A binder for this site on a DUF7147 domain-containing protein from Bacillales had to cover a largely helical patch of aliphatic and aromatic side chains while also accommodating the lysines, glutamates, arginine and amides in and around it. Covering nonpolar surface excludes water, and polar groups caught in the process generally need new partners.

Target sequence: MPQQFIELGEGYGDVYELLEIIKTNQERFHQAFILTSTKEDKKVISLAVAFKPVGESKFMPIYICREGIPYHDEQPTKRQKMFEAQIEQLDRKAVVVEIKHSSIFSESKLFYQYLIGILRLNNYIPALA

Starting binder, a 73-residue minibinder: SSERIRELAEEFGDLFKDDAKKLGNDNFTEDEVKALARSFREFDGDGFLNGFSGFDDDEFDLFVDIFVRRFLQ

Folding the sequences together gives this model.
Amino acid sequence: MPQQFIELGEGYGDVYELLEIIKTNQERFHQAFILTSTKEDKKVISLAVAFKPVGESKFMPIYICREGIPYHDEQPTKRQKMFEAQIEQLDRKAVVVEIKHSSIFSESKLFYQYLIGILRLNNYIPALA
Amino acid sequence: SSERIRELAEEFGDLFKDDAKKLGNDNFTEDEVKALARSFREFDGDGFLNGFSGFDDDEFDLFVDIFVRRFLQ
Repeated sequence: MPQQFIELGEGYGDVYELLEIIKTNQERFHQAFILTSTKEDKKVISLAVAFKPVGESKFMPIYICREGIPYHDEQPTKRQKMFEAQIEQLDRKAVVVEIKHSSIFSESKLFYQYLIGILRLNNYIPALA
Repeated sequence: SSERIRELAEEFGDLFKDDAKKLGNDNFTEDEVKALARSFREFDGDGFLNGFSGFDDDEFDLFVDIFVRRFLQ
């Protein structure tokens, strides 16, 4: 089953949009992710949620707030806490995945193809049949 | 271009090799790695859905060959 990333933003006001999407589509929830990475020598977090396809749709949408939330090993930011709390309301827990940096990820399509590959390799999303 | 295909295949091969090792999984057969690489060019009935959709079949075959060699070395 193919996946498609839908970028909402870098994790500022778009985090609220992500939370609303989770609330509105709870019945199709598949998996939530906290993706840790390095951007410009700073550790950052992406927040993402994969949903089951709608109706006859042939793809799994994955909504993402990309790499705009600071990573703090002592204390999560308010935005990360809000995300985790929303996922806990579903009796679920976000999976933490460390992702690598590459200069090719300046092209968003390559970045998202890498993410799809990593999430499939870890069995967090379905592979193609 | 073949230069860009080689760069992408080598970089992706290295990235996924390292991630497979982190999982403790070093039992991939050549056919399994080919299947992984082939999945990068997904199809939705109207065309490809990702950044590999610009490759023709020969270009993508080259990508797969290099990726598999890099992943398994």

The structures and all effects on binding came from a prediction model, so they are presumably sensible estimates, but none was measured.

The binder's first helix lay along the patch, with Leu8, Phe12, Leu15, Phe16 and Leu23 covering a strip of the target that ran from Ile104 and Leu110 through Tyr114 and Ile118 to Leu121. The binder's Arg4, Asp18 and Lys22 formed salt bridges with the target's Glu107, Lys100 and Glu98, respectively. Its second helix and loops reached the target's Gln113, Arg120 and Leu128. Each mutant was built on the best design so far, the reference, and compared with it.

S39Y scored below the starting design. The binder's Ser39, in the second helix, had rested against the target's Leu128. With tyrosine there, the model could not place the binder confidently, so the new contacts were unknown. The ring may have been too bulky for the space.

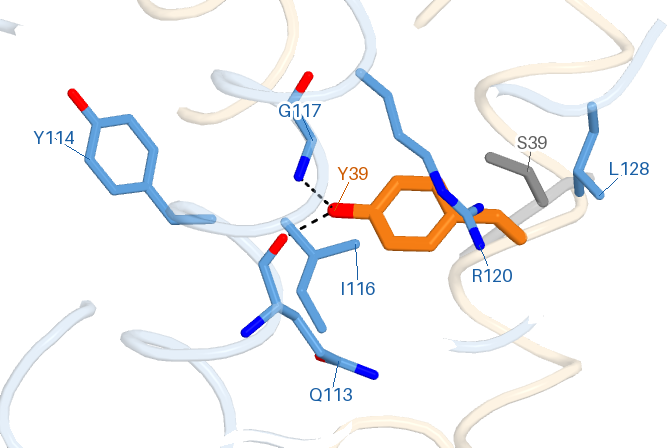
S39Y near the target's Gln113, Arg120 and Leu128, with the old side chain gray, the new one orange and target residues blue, as in all the close-ups. Only one of the repeated predictions is pictured each time, with dashes for its possible hydrogen bonds; the description keeps to bonds found in a majority of the models.

F43V left the predicted affinity about where it was. Both side chains at this loop position only grazed the target's Pro2, so the ring apparently had little to contribute. The binder's Leu8 lost contact with the target's Leu110 without evident cost, and the reference stayed.

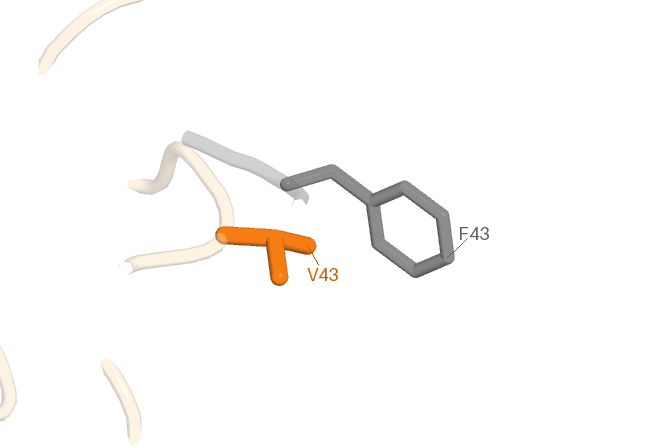
F43V, with no target residue close enough to be drawn.

F40Y was strongly disfavored by the calculation. The binder's Phe40, in the second helix, had packed against the target's Gln113, and the mutant gave no reliable arrangement of the two chains. Since tyrosine adds only a hydroxyl, the ring tip plausibly lacked room or a polar partner.

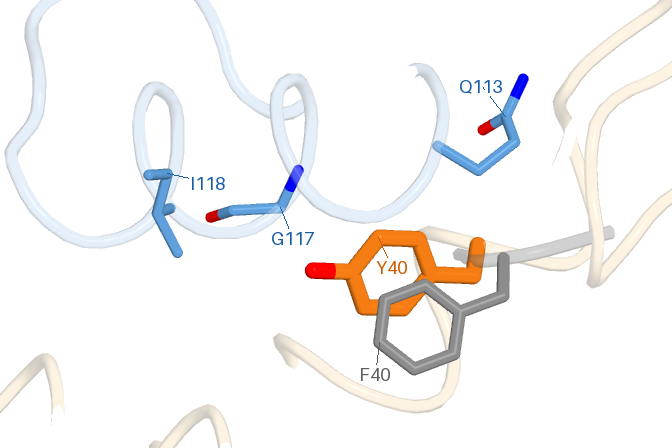
F40Y beside the target's Gln113, Gly117 and Ile118.

N25K and G54D together gave a better predicted binder, which became the reference. In the loop after the first helix, Asn25 had made no lasting contact with the target, whereas Lys25 hydrogen-bonded to the backbone of the target's Leu121. A long, flexible amine suits an exposed carbonyl. Binder position 54, also in a loop, had no consistent target contact as glycine or aspartate. The new bond was the visible explanation, but neither replacement was tested alone.

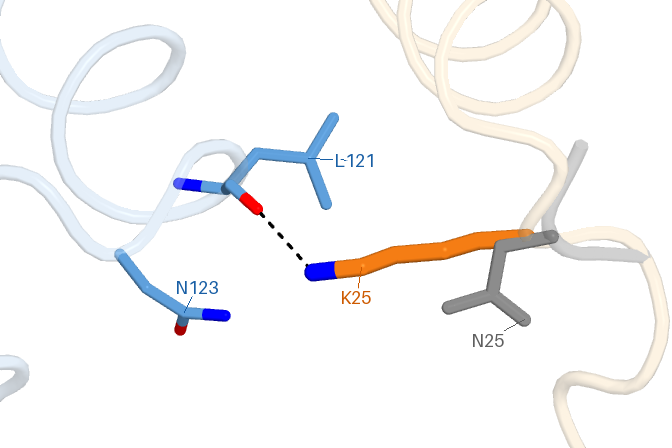
N25K near the target's Leu121 and Asn123.

With A20P, predicted affinity was far lower. The binder's Ala20 had only brushed the target's Leu121, yet the proline mutant could not be positioned with confidence. Proline lacks a backbone amide hydrogen and probably distorted the first helix, which carried much of the interface.

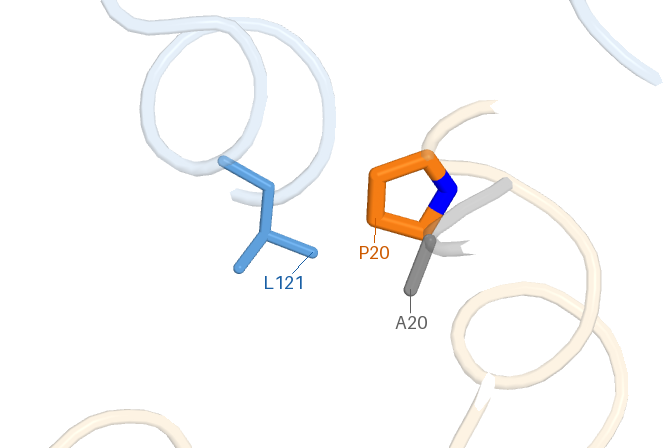
A20P next to the target's Leu121.

L49Q scored above the reference and took its place. The binder's Leu49, in a loop, had no stable contact with the target, and Gln49 only just reached the target's Lys109. Next door, the binder's Phe48 gained packing against the target's Pro2. The loop may have settled differently, but these modest changes did not clearly explain the gain.

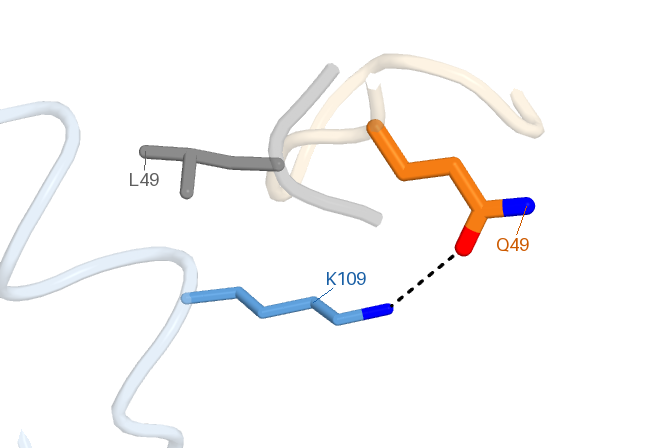
L49Q near the target's Lys109, with the old binder laid onto the new pose.

Q49F scored level with the reference, so glutamine was kept. The binder's Phe49 exchanged the faint touch on the target's Lys109 for packing against Pro2 and Gln4. Meanwhile the binder's Phe48 lost the target's Pro2, and its Phe12 picked up the target's Leu110. The neighboring rings seemed to trade roles, with no net benefit.

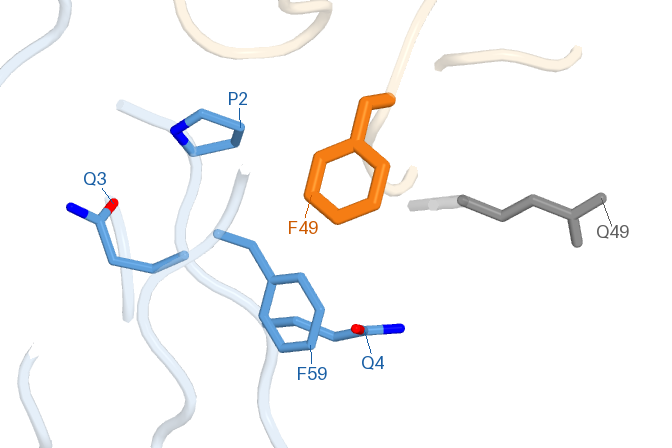
Q49F among the target's Pro2, Gln3, Gln4 and Phe59, with the old binder laid onto the new pose.

D19E was expected to be a much stronger binder and became the reference. From the first helix, Asp19 had formed a salt bridge with the target's Lys100, hydrogen-bonded to Tyr114 and packed against Ile118. Glu19 gave up both polar interactions, lay across the target's Ile118 and Leu121, and hydrogen-bonded to Asn122. The extra methylene probably let its stem cover nonpolar surface while the carboxylate reached the amide. The binder's Lys22 also lost its salt bridge with the target's Glu98, but escaped the like charge of the target's Lys100, which may have helped.

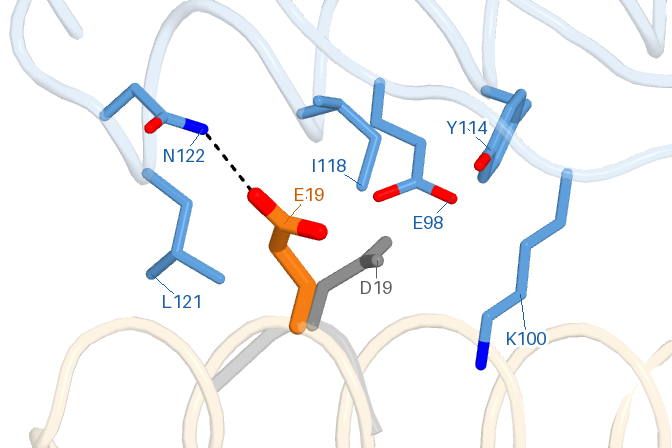
D19E among the target's Glu98, Lys100, Tyr114, Ile118, Leu121 and Asn122.

L15I scored far below the reference. Midway along the first helix, Leu15 had packed against the target's Lys100, Phe105 and Tyr114, whereas Ile15 kept only the aromatic partners. The binder's Phe12 gained the target's Phe105, but its distant Phe28 and Ser39 lost the target's Leu121 and Leu128, respectively. Branching next to the backbone may have shortened the side chain's reach and altered how the whole helix sat.

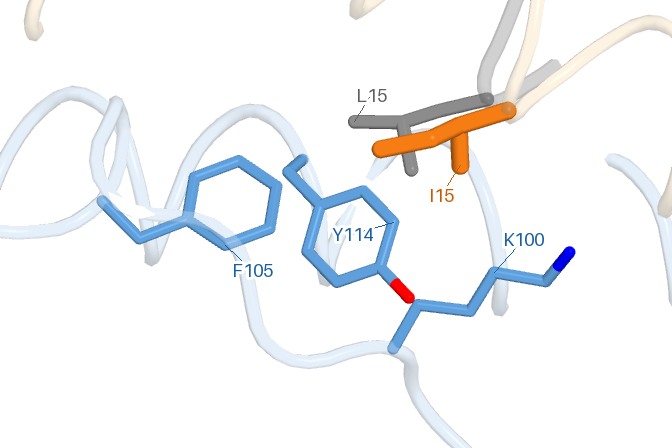
L15I against the target's Lys100, Phe105 and Tyr114.

The combination of L15E and F40L was a poorer predicted binder. The binder's Glu15 retained packing on the target's Lys100 and Tyr114 and added a salt bridge to that lysine, but lost Phe105. The binder's Leu40 made a backbone hydrogen bond to the target's Gln113 in place of the ring's packing. Among other shifts, the binder's Ser39 gained hydrogen bonding to the target's Arg120, while its Phe28 left the target's Leu121. New polar contacts apparently did not repay the lost packing, although the cost could not be assigned to either replacement.

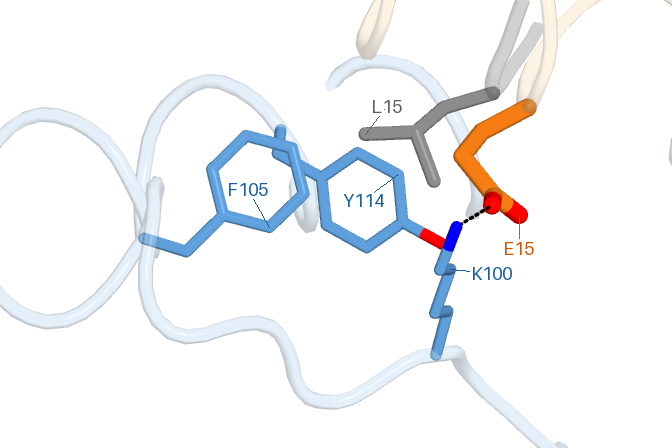
L15E with the target's Lys100, Phe105 and Tyr114.

Predicted affinity was lower for E19S. The binder's Ser19 made only glancing contact with the target's Ile118 and Leu121 and lost glutamate's hydrogen bond to Asn122. The binder's Lys22 was again close to the target's Lys100, and small gains elsewhere did not compensate. As with aspartate, the side chain seemed too short to span the hydrophobic pair and reach the amide.

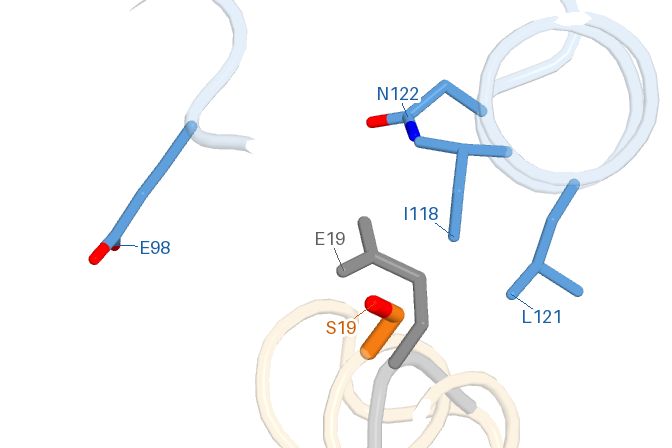
E19S near the target's Glu98, Ile118, Leu121 and Asn122.

The calculation was indifferent to F52M, and the reference stood. The binder's Phe52, in a loop, had packed against the target's Leu110 and Gln113. Met52 kept only Leu110, and the binder's Glu42 lost the target's Pro2. A sizeable nonpolar side chain seemed sufficient here, aromatic or not.

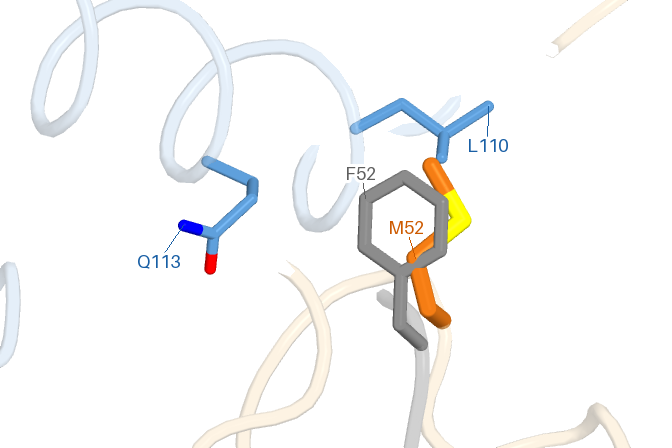
F52M beside the target's Leu110 and Gln113.

S39W was disfavored by the calculation. Instead of serine's contact with the target's Leu128, the binder's Trp39 packed against Gly117, Arg120 and Leu121, while the binder's Phe28 lost its hold on that same Leu121. The indole may have crowded out existing packing, in keeping with the result for tyrosine.

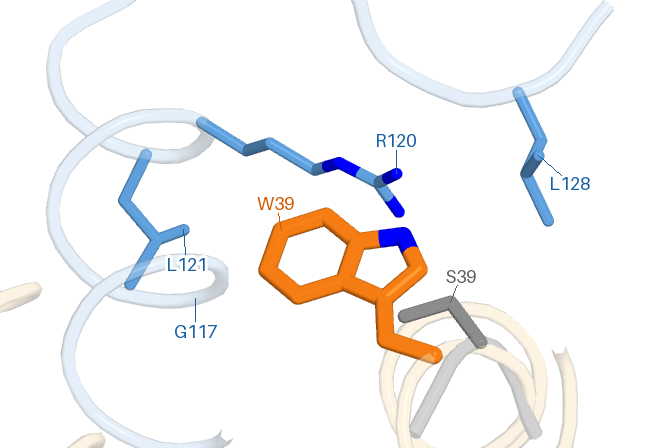
S39W among the target's Gly117, Arg120, Leu121 and Leu128.

F52A was expected to be a weaker binder. The binder's Ala52 still touched the target's Leu110 and Gln113, and now Lys109 as well. Contacts shifted widely: the binder's Phe16 and Leu36 gained the target's Leu121, while its Ser39 lost the target's Leu128. A methyl group buries much less surface than phenylalanine or methionine, so the lost volume probably mattered more than the range of neighbors.

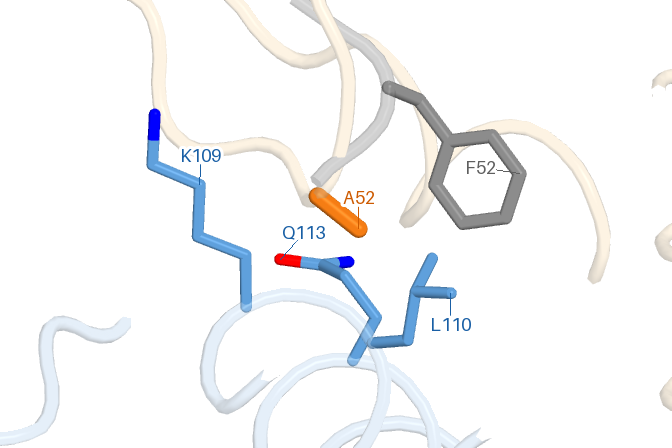
F52A near the target's Lys109, Leu110 and Gln113.

E11R was a much poorer predicted binder. In the first helix, Glu11 had hydrogen-bonded to the target's Ser102 and packed against both it and Ile104. Arg11 scarcely reached Ile104 and made no such bond. The binder's Leu8 and Phe12 lost the target's Ile104 too, with Phe12 gaining Phe105. Glutamate, a good acceptor for a serine hydroxyl, probably anchored this end of the helix in a way that arginine could not.

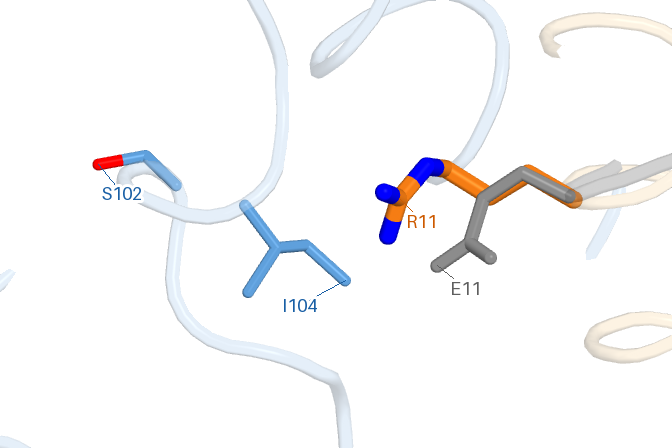
E11R beside the target's Ser102 and Ile104.

F16Y scored below the reference. The binder's Phe16, in the first helix, had lain on the target's Tyr114, Gly117 and Ile118, where glycine left room for a ring. Tyr16 hydrogen-bonded to the backbone of the target's Gln113 and exchanged Ile118 for Leu121, while the binder's Leu8 lost the target's Leu110. Satisfying the hydroxyl may have pulled the ring from its better seat.

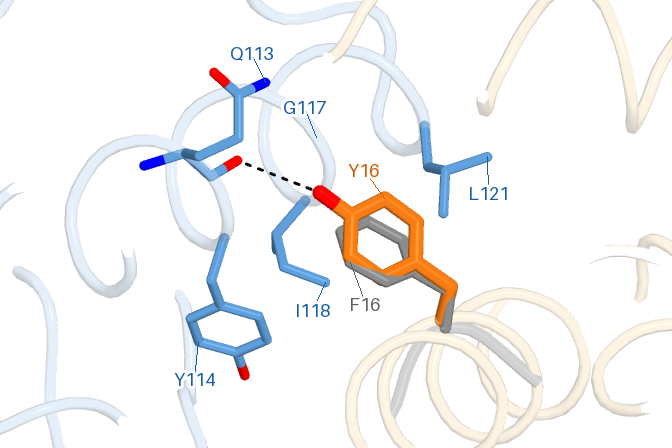
F16Y against the target's Gln113, Tyr114, Gly117, Ile118 and Leu121.

For S39E, the predicted affinity was lower than that of the reference. The binder's Glu39 kept serine's contact with the target's Leu128 and added a salt bridge to Arg120, so the contacts did not explain the loss. The binder's Glu42 already paired with that arginine, but a broader reading was that every larger side chain tried at position 39 fitted less well than serine.

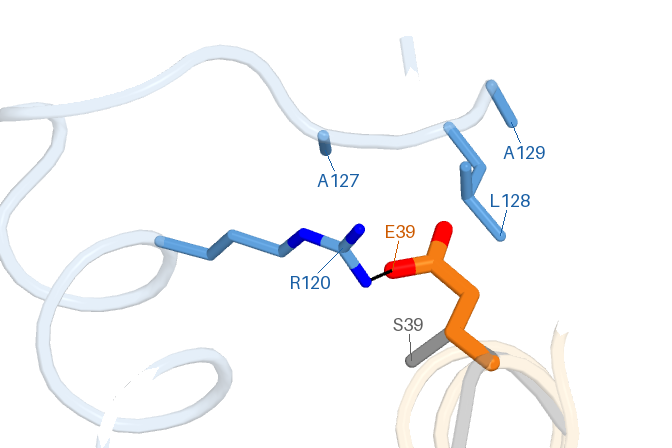
S39E near the target's Arg120, Ala127, Leu128 and Ala129.

E42H scored about the same as the reference and was not adopted. The binder's Glu42, in a loop, had packed against the target's Pro2 and Leu128 and formed a salt bridge with Arg120. His42 retained only Leu128. The ion pair evidently added little, perhaps because water competed for both charges.

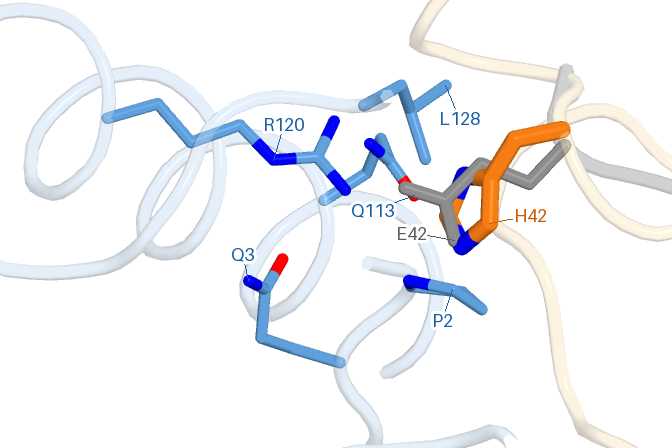
E42H among the target's Pro2, Gln3, Gln113, Arg120 and Leu128.

The best design overall carried N25K, G54D, L49Q and D19E. It scored far above the start, and its interface was predicted with confidence.

Final binder: SSERIRELAEEFGDLFKDEAKKLGKDNFTEDEVKALARSFREFDGDGFQNGFSDFDDDEFDLFVDIFVRRFLQ

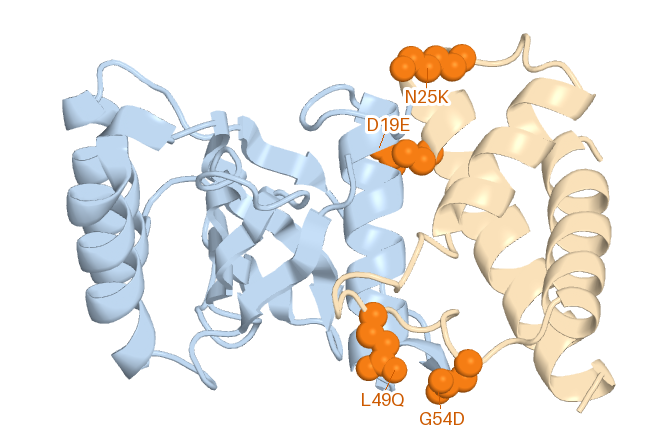
The whole final complex, with the target pale blue, the binder pale orange and side chains that differ from the start as orange spheres.

For this target, the predictions favored an unbroken first helix fitted closely to the hydrophobic strip. On the binder, that meant leucine at 15 against the target's Lys100, Phe105 and Tyr114, and phenylalanine at 16 over its Gly117 and Ile118. Glutamates flanked this core: one at 11 for the target's Ser102 and Ile104, and one at 19 long enough to cross Ile118 and Leu121 and reach Asn122. The binder's Leu8, Phe12 and Leu23 completed the strip but were never varied.

Outside that helix, the calculation preferred small serine at binder position 39, phenylalanine at 40 against the target's Gln113, and a large nonpolar residue at 52 against its Leu110. The binder's Lys25 and Asp54 were favored as a pair. Glutamine or phenylalanine served equally at 49, and positions 42 and 43 tolerated the replacements tried.

The predictions argued against proline in the first helix, isoleucine at binder position 15, arginine at 11, hydroxyls on the rings at 16 and 40, larger residues at 39 and smaller ones at 19 or alanine at 52. An added salt bridge or hydrogen bond was no guarantee of higher predicted affinity, and side-chain length and shape appeared to be the better guides.